Shaping a nanobody against an L7/L12 domain protein

The target is a protein from Nocardiopsis that contains a ribosomal protein L7/L12 C-terminal domain. The site of interest is a largely helical surface, with adjoining loops, where hydrophobic side chains lie among acidic ones.

Target sequence, which may cover only part of the protein: MAGLFGRSPKIPRDVVPLTEDAIAQARELVRQGKQINAVKVIREQSGMGLAEAKAMADALREGRQVPVAPAPGMSLADRVRRLRGEDRIADAVRLVATETGMTEAEAALFIEHLA

Starting nanobody: QVQLVESGGGLVQPGGRLRLSCAASGFTLSGANVQWYRQSPGTERELVAAIFSANGKTDYGDSVKGRFTISRDNAKTTVYLEMNSLKPEDTATYYCSALRGGKMYWGRGTQVTVSS

Predicted structure:
Amino acid sequence: MAGLFGRSPKIPRDVVPLTEDAIAQARELVRQGKQINAVKVIREQSGMGLAEAKAMADALREGRQVPVAPAPGMSLADRVRRLRGEDRIADAVRLVATETGMTEAEAALFIEHLA
Amino acid sequence: QVQLVESGGGLVQPGGRLRLSCAASGFTLSGANVQWYRQSPGTERELVAAIFSANGKTDYGDSVKGRFTISRDNAKTTVYLEMNSLKPEDTATYYCSALRGGKMYWGRGTQVTVSS
Repeated sequence: MAGLFGRSPKIPRDVVPLTEDAIAQARELVRQGKQINAVKVIREQSGMGLAEAKAMADALREGRQVPVAPAPGMSLADRVRRLRGEDRIADAVRLVATETGMTEAEAALFIEHLA
Repeated sequence: QVQLVESGGGLVQPGGRLRLSCAASGFTLSGANVQWYRQSPGTERELVAAIFSANGKTDYGDSVKGRFTISRDNAKTTVYLEMNSLKPEDTATYYCSALRGGKMYWGRGTQVTVSS
């Protein structure tokens, strides 16, 4: 497939962090040994270049973290709940403190009272 | 000591609007991170909206986003929740809470009922 653009400009090939859905699909394909299909999903869902998509699929195969796009419409509270469900309490405290400017002690209280 | 007092609740028809107020006695809301929570019978208390003092940013629950607005007056003594396009599902006791000085304070709540 040819590029889109007339020569162009040096358009960066890595354009968008993956959504959680795309990561879940790619990770499952990697677990099944379908590495090429995982690269394909990553490219289709993000528009990133082949080399970058291969690197992300390799990272998933090796159990390394990849960049994640926030879900559209996800509130701070929902992002905290997700981290809490993953038992990443320290990360949730840091997220709240960073996003809001409150102290980590206050962030812990905010998190404690989220359902 | 410290008290938060909510006001502005009541009965309203679907599609209506209300404005809740939260004021403090025994301390000021300036410098506080303020939230509105709500709770219906048989459910857990849920965050509705928050306004953060350091940067003025806000956060909203998905079910109220686009319909409710949290704000703070210029003197920073009162926090409001503007509720538009109210639905029966918004029926709940609404609580103001404030985080300040490493402590969390709560009001007693005000009832909002949306019924045809």

Nothing here rests on a binding experiment, and every structure and effect is a prediction. Residues are numbered sequentially along each chain, without an antibody numbering scheme.

In the starting model, all three of the nanobody's variable loops meet the target. CDR1 lies against target M102 and F110, CDR2 reaches target S75 to A77 and E99 to M102, and CDR3 meets target M102, E106, L109, F110 and H113. The framework also touches the target's C-terminal end. Each step mutates the template, meaning the best design so far, and is judged against it. All mutations are in the binder.

Step 1 makes D59S in CDR2, which is predicted to diminish binding greatly. In the template, binder D59 rests against target S75 and L76 and hydrogen bonds to the backbone of L76 and A77. With serine, the model finds no reliable placement for the nanobody. A carboxylate is a good acceptor for backbone NH groups, and the shorter, uncharged serine probably cannot stand in for it.

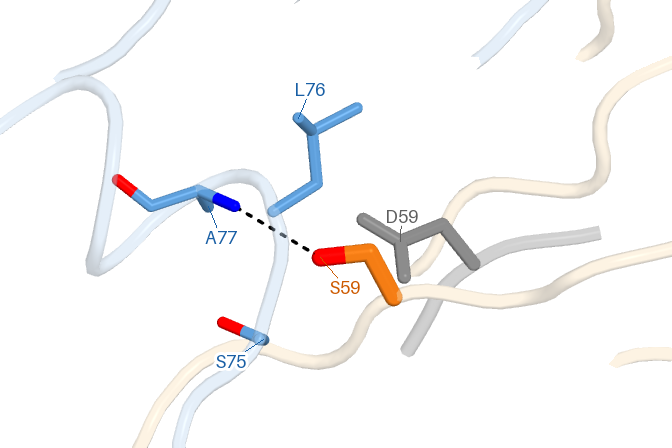
D59S beside target S75, L76 and A77, with the old side chain in gray, the new one in orange and target residues in blue. Dashes in these pictures mark polar contacts in a single prediction; the text follows the consensus of the predictions, so the two can differ.

Step 2, L99I in CDR3, is predicted to boost binding. The leucine touches target M102, L109 and F110, while the isoleucine keeps L109 and F110 and trades M102 for E106. The two side chains are equal in size and both hydrophobic, but isoleucine branches closer to the backbone, a shape that may sit better against this helix. L99I enters the template.

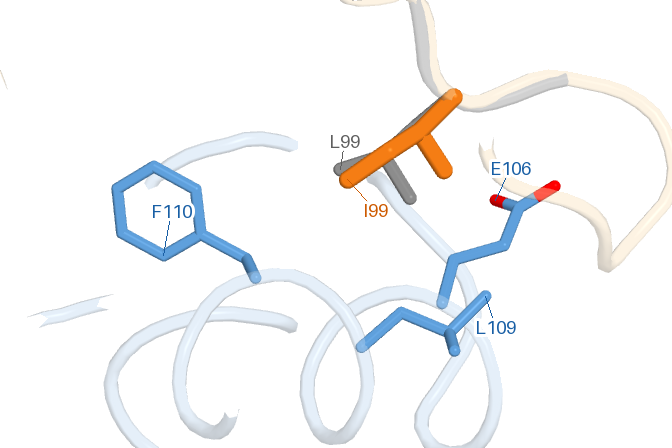
L99I with target E106, L109 and F110, the old binder laid onto the new pose.

Step 3 tries I99Y, and the predicted effect is strongly deleterious. Isoleucine fits against target E106, L109 and F110, whereas the tyrosine variant has no dependable binding mode. The likely reason is that a large ring with a polar tip is too much for a space suited to a compact aliphatic group. Isoleucine stays.

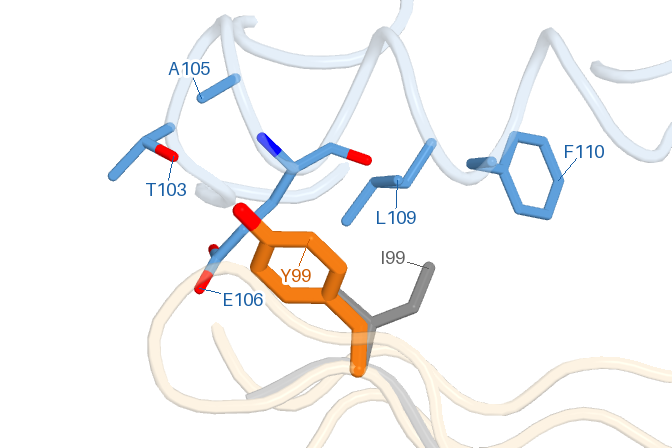
I99Y laid onto the earlier design's pose, with target T103, A105, E106, L109 and F110.

In step 4, D59S comes with G102D in CDR3, and the pair is predicted to diminish binding sharply. The template uses D59 to hold the target backbone at L76 and A77, and the backbone of its G102 to hydrogen bond with target E106. The variant cannot be placed with confidence. An aspartate near that glutamate could be repelled, but D59S is already very damaging alone, so the share due to G102D is unknown.

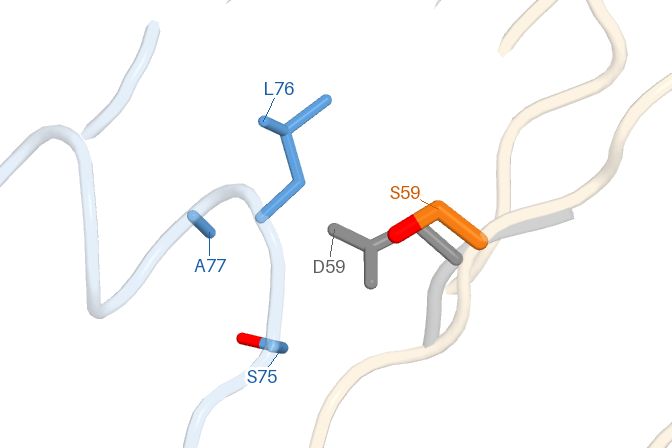
D59S with target S75, L76 and A77.

Step 5 introduces F52H in CDR2, a mutation predicted to be highly deleterious. Binder F52 lies across target L76, T100, M102 and F110, a mostly nonpolar patch, and with histidine no convincing complex emerges. Histidine keeps a flat ring but is smaller and more polar, which suggests that the patch needs a hydrophobic partner.

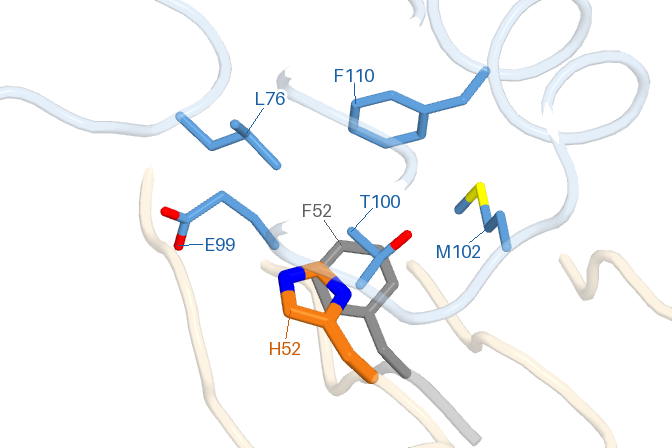
F52H among target L76, E99, T100, M102 and F110.

With Q35H in CDR1, step 6 is predicted to diminish binding severely. The glutamine leans on target F110, while the histidine variant yields no trustworthy arrangement. Histidine can pair well with aromatic rings, but here its rigid shape may fail to fit where the flexible amide does.

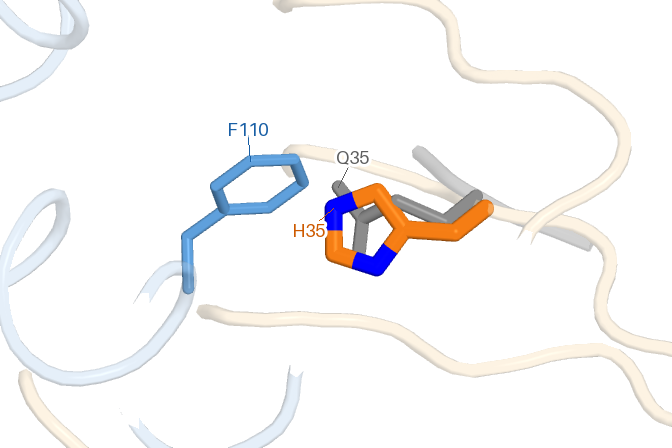
Q35H next to target F110.

Step 7, G101A in CDR3, is predicted to be neutral. Glycine and alanine both hydrogen bond to target E106 through their backbone. That bond needs no particular side chain, and there appears to be room for a methyl group, though it brings no evident gain. The template keeps glycine.

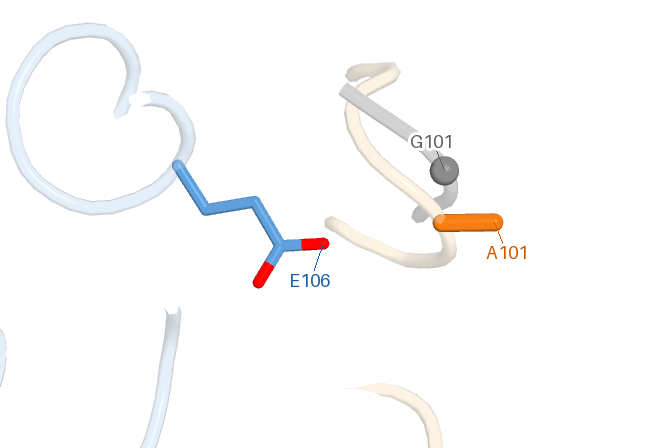
G101A next to target E106.

Step 8 changes the neighboring residue with R100I and is predicted to be deleterious. Both side chains only graze target E106, but in the variant binder M104 loses its contact with target L109. Arginine may offer a favorable charge near the glutamate, or isoleucine may shift the loop. A residue can evidently matter while making little direct contact, and R100 is retained.

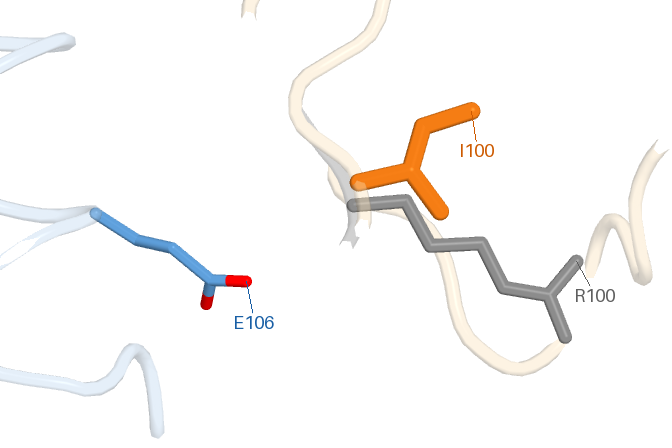
R100I near target E106.

Step 9 combines S53T and N55P in CDR2, which together are predicted to be beneficial. Binder S53 has no lasting contact, and T53 just brushes target T100. Binder N55 hydrogen bonds to the backbone of target E99, while P55 makes no consistent contact at all. Between them, binder A54 leaves target G101, settles against target T100 and forms a backbone-to-backbone hydrogen bond with it. Proline and threonine both restrict backbone motion, so they may favor a better loop shape, although neither can be credited alone. Both join the template.

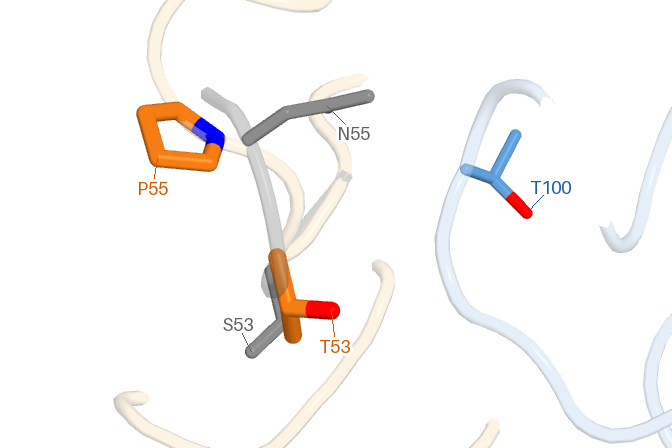
S53T and N55P with target T100, the old binder laid onto the new pose.

Step 10 pairs D59V with K103Y in CDR3, and binding is predicted to diminish greatly. In the template, D59 bonds to the target backbone, whereas binder K103 hardly reaches target L109. The variant has no well-defined pose. Valine's side chain cannot accept hydrogen bonds, which makes it a plausible cause, but the tyrosine may contribute too.

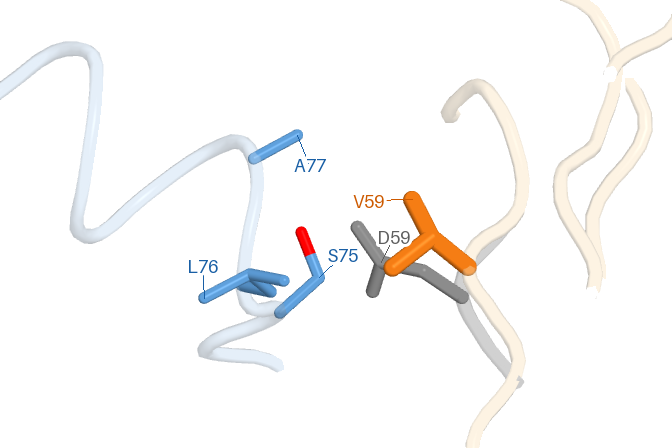
D59V with target S75, L76 and A77.

In step 11, D59S and K103M together are predicted to be strongly deleterious. Binder S59 only skims target S75, L76 and A77, without the hydrogen bonds that aspartate makes. Methionine, like the lysine before it, is in marginal contact with target L109. Its effect is not isolated, but the missing bonds support the reading of step 1, and the template is unchanged.

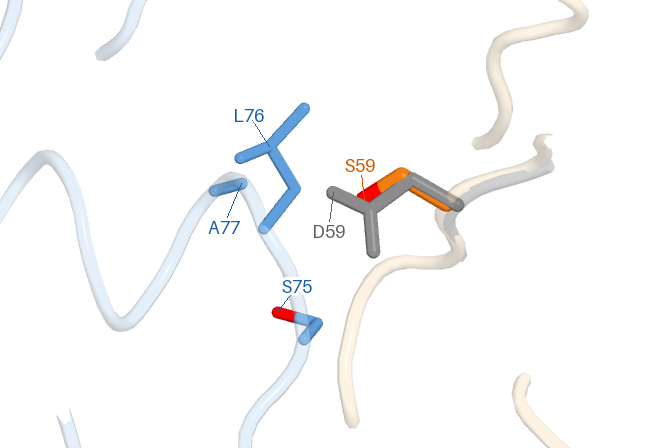
D59S alongside target S75, L76 and A77.

Step 12 brings N33T in CDR1 and G102S in CDR3, a combination predicted to diminish binding. Threonine touches target M102, as asparagine does. Binder S102 loses glycine's backbone hydrogen bond to target E106 and only brushes A105, E106 and L109. Elsewhere, binder I99 gains contact with target M102, but binder Y37 parts from target H113 and binder M104 from target L109. Glycine may allow a CDR3 conformation that serine disfavors, though the two mutations cannot be separated. Neither is kept.

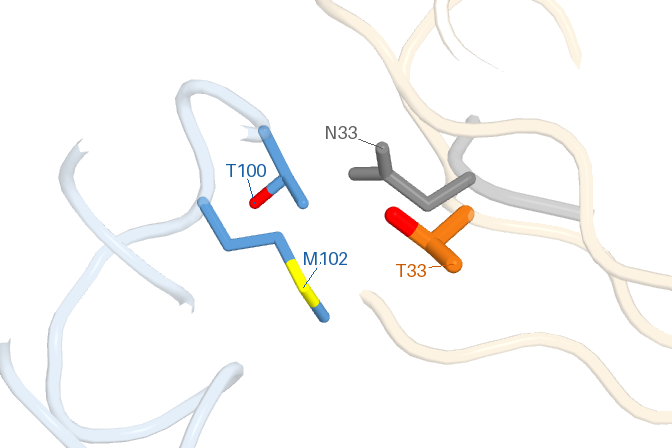
N33T with target T100 and M102.

For step 13, F52D, the prediction is severely deleterious. The phenylalanine ring covers target L76, T100, M102 and F110, and with aspartate the model cannot settle on a complex. Burying a charge against nonpolar groups is costly, and aspartate offers far less surface. As with histidine, the result points to a need for hydrophobic bulk.

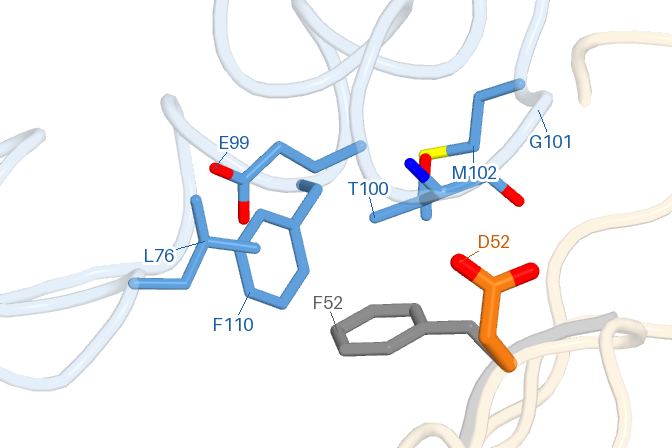
F52D laid onto the earlier design's pose, with target L76, E99, T100, G101, M102 and F110.

Step 14 makes I99T, which is predicted to diminish binding by a wide margin. Of isoleucine's contacts with target E106, L109 and F110, threonine retains only E106. Threonine also branches near the backbone, but it is shorter and polar, so branching alone seems insufficient without nonpolar reach toward L109 and F110.

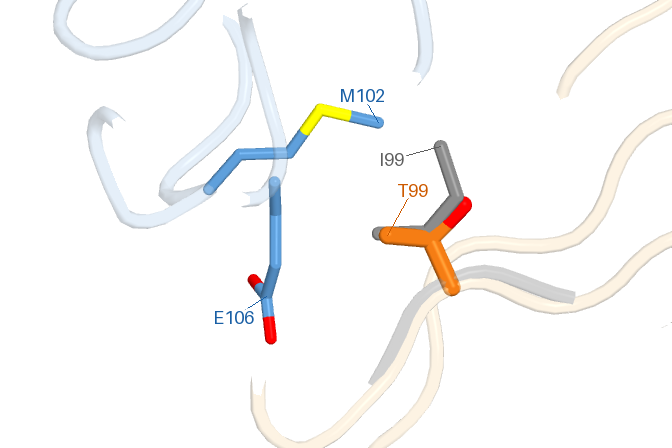
I99T with target M102 and E106, the old binder laid onto the new pose.

Step 15, T53L in CDR2, is predicted to leave binding essentially unchanged. Threonine and leucine each make only glancing contact with target T100, which may explain why such different side chains are tolerated. With P55 present, the loop does not seem to need threonine in particular, but the template keeps it.

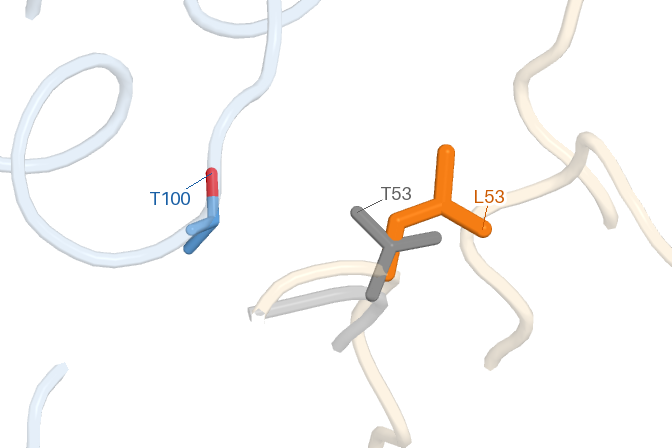
T53L near target T100.

Step 16 makes N33H in CDR1 and is predicted to boost binding. Asparagine touches target M102, and histidine keeps that contact while extending to target G101. Its ring probably covers more of this target loop than asparagine or threonine can. N33H is carried forward.

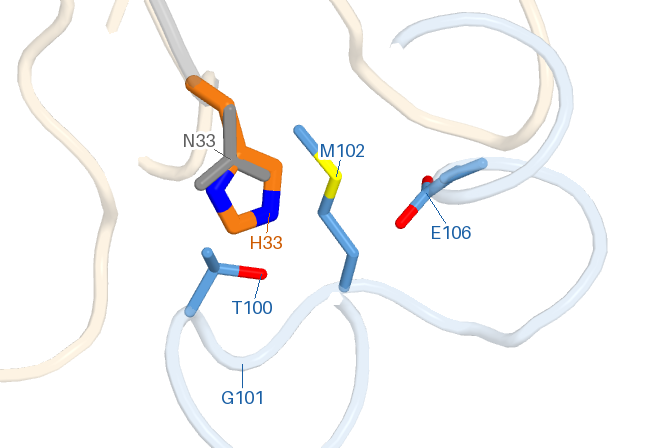
N33H with target T100, G101, M102 and E106, the old binder laid onto the new pose.

The best design overall carries N33H, S53T, N55P and L99I. It is predicted to bind far better than the starting nanobody, and its interface is modelled with confidence.

Final sequence: QVQLVESGGGLVQPGGRLRLSCAASGFTLSGAHVQWYRQSPGTERELVAAIFTAPGKTDYGDSVKGRFTISRDNAKTTVYLEMNSLKPEDTATYYCSAIRGGKMYWGRGTQVTVSS

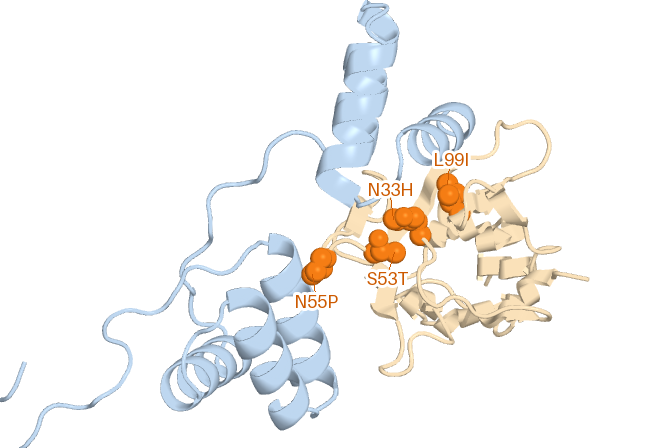
The whole final complex, with the target in pale blue, the binder in pale orange and the side chains that differ from the start as orange spheres.

The predictions favor a binder that covers the hydrophobic surface around target F110 and secures it with hydrogen bonds involving the backbone. On the binder, that means phenylalanine at 52, a medium-sized aliphatic residue at 99, with isoleucine ahead of leucine, and aspartate at 59 to engage the backbone of target L76 and A77. Glutamine is preferred to histidine at 35, whereas histidine is preferred at 33. In CDR2, the T53 and P55 pair is favored, with binder A54 bonded to target T100. In CDR3, the favored loop keeps R100 and G102 and its backbone bonds to target E106. Binder Y37, L47, M104 and W106 complete the contact around target L109, F110, H113 and L114, although no step mutates them.

The predictions tolerate alanine at binder position 101 and leucine at 53. They argue against polar or charged replacements at 52, a bulky ring or a small polar group at 99, isoleucine at 100 and loss of the carboxylate at 59. Replacing binder G102 also looks unfavorable, though that evidence comes only from paired mutations.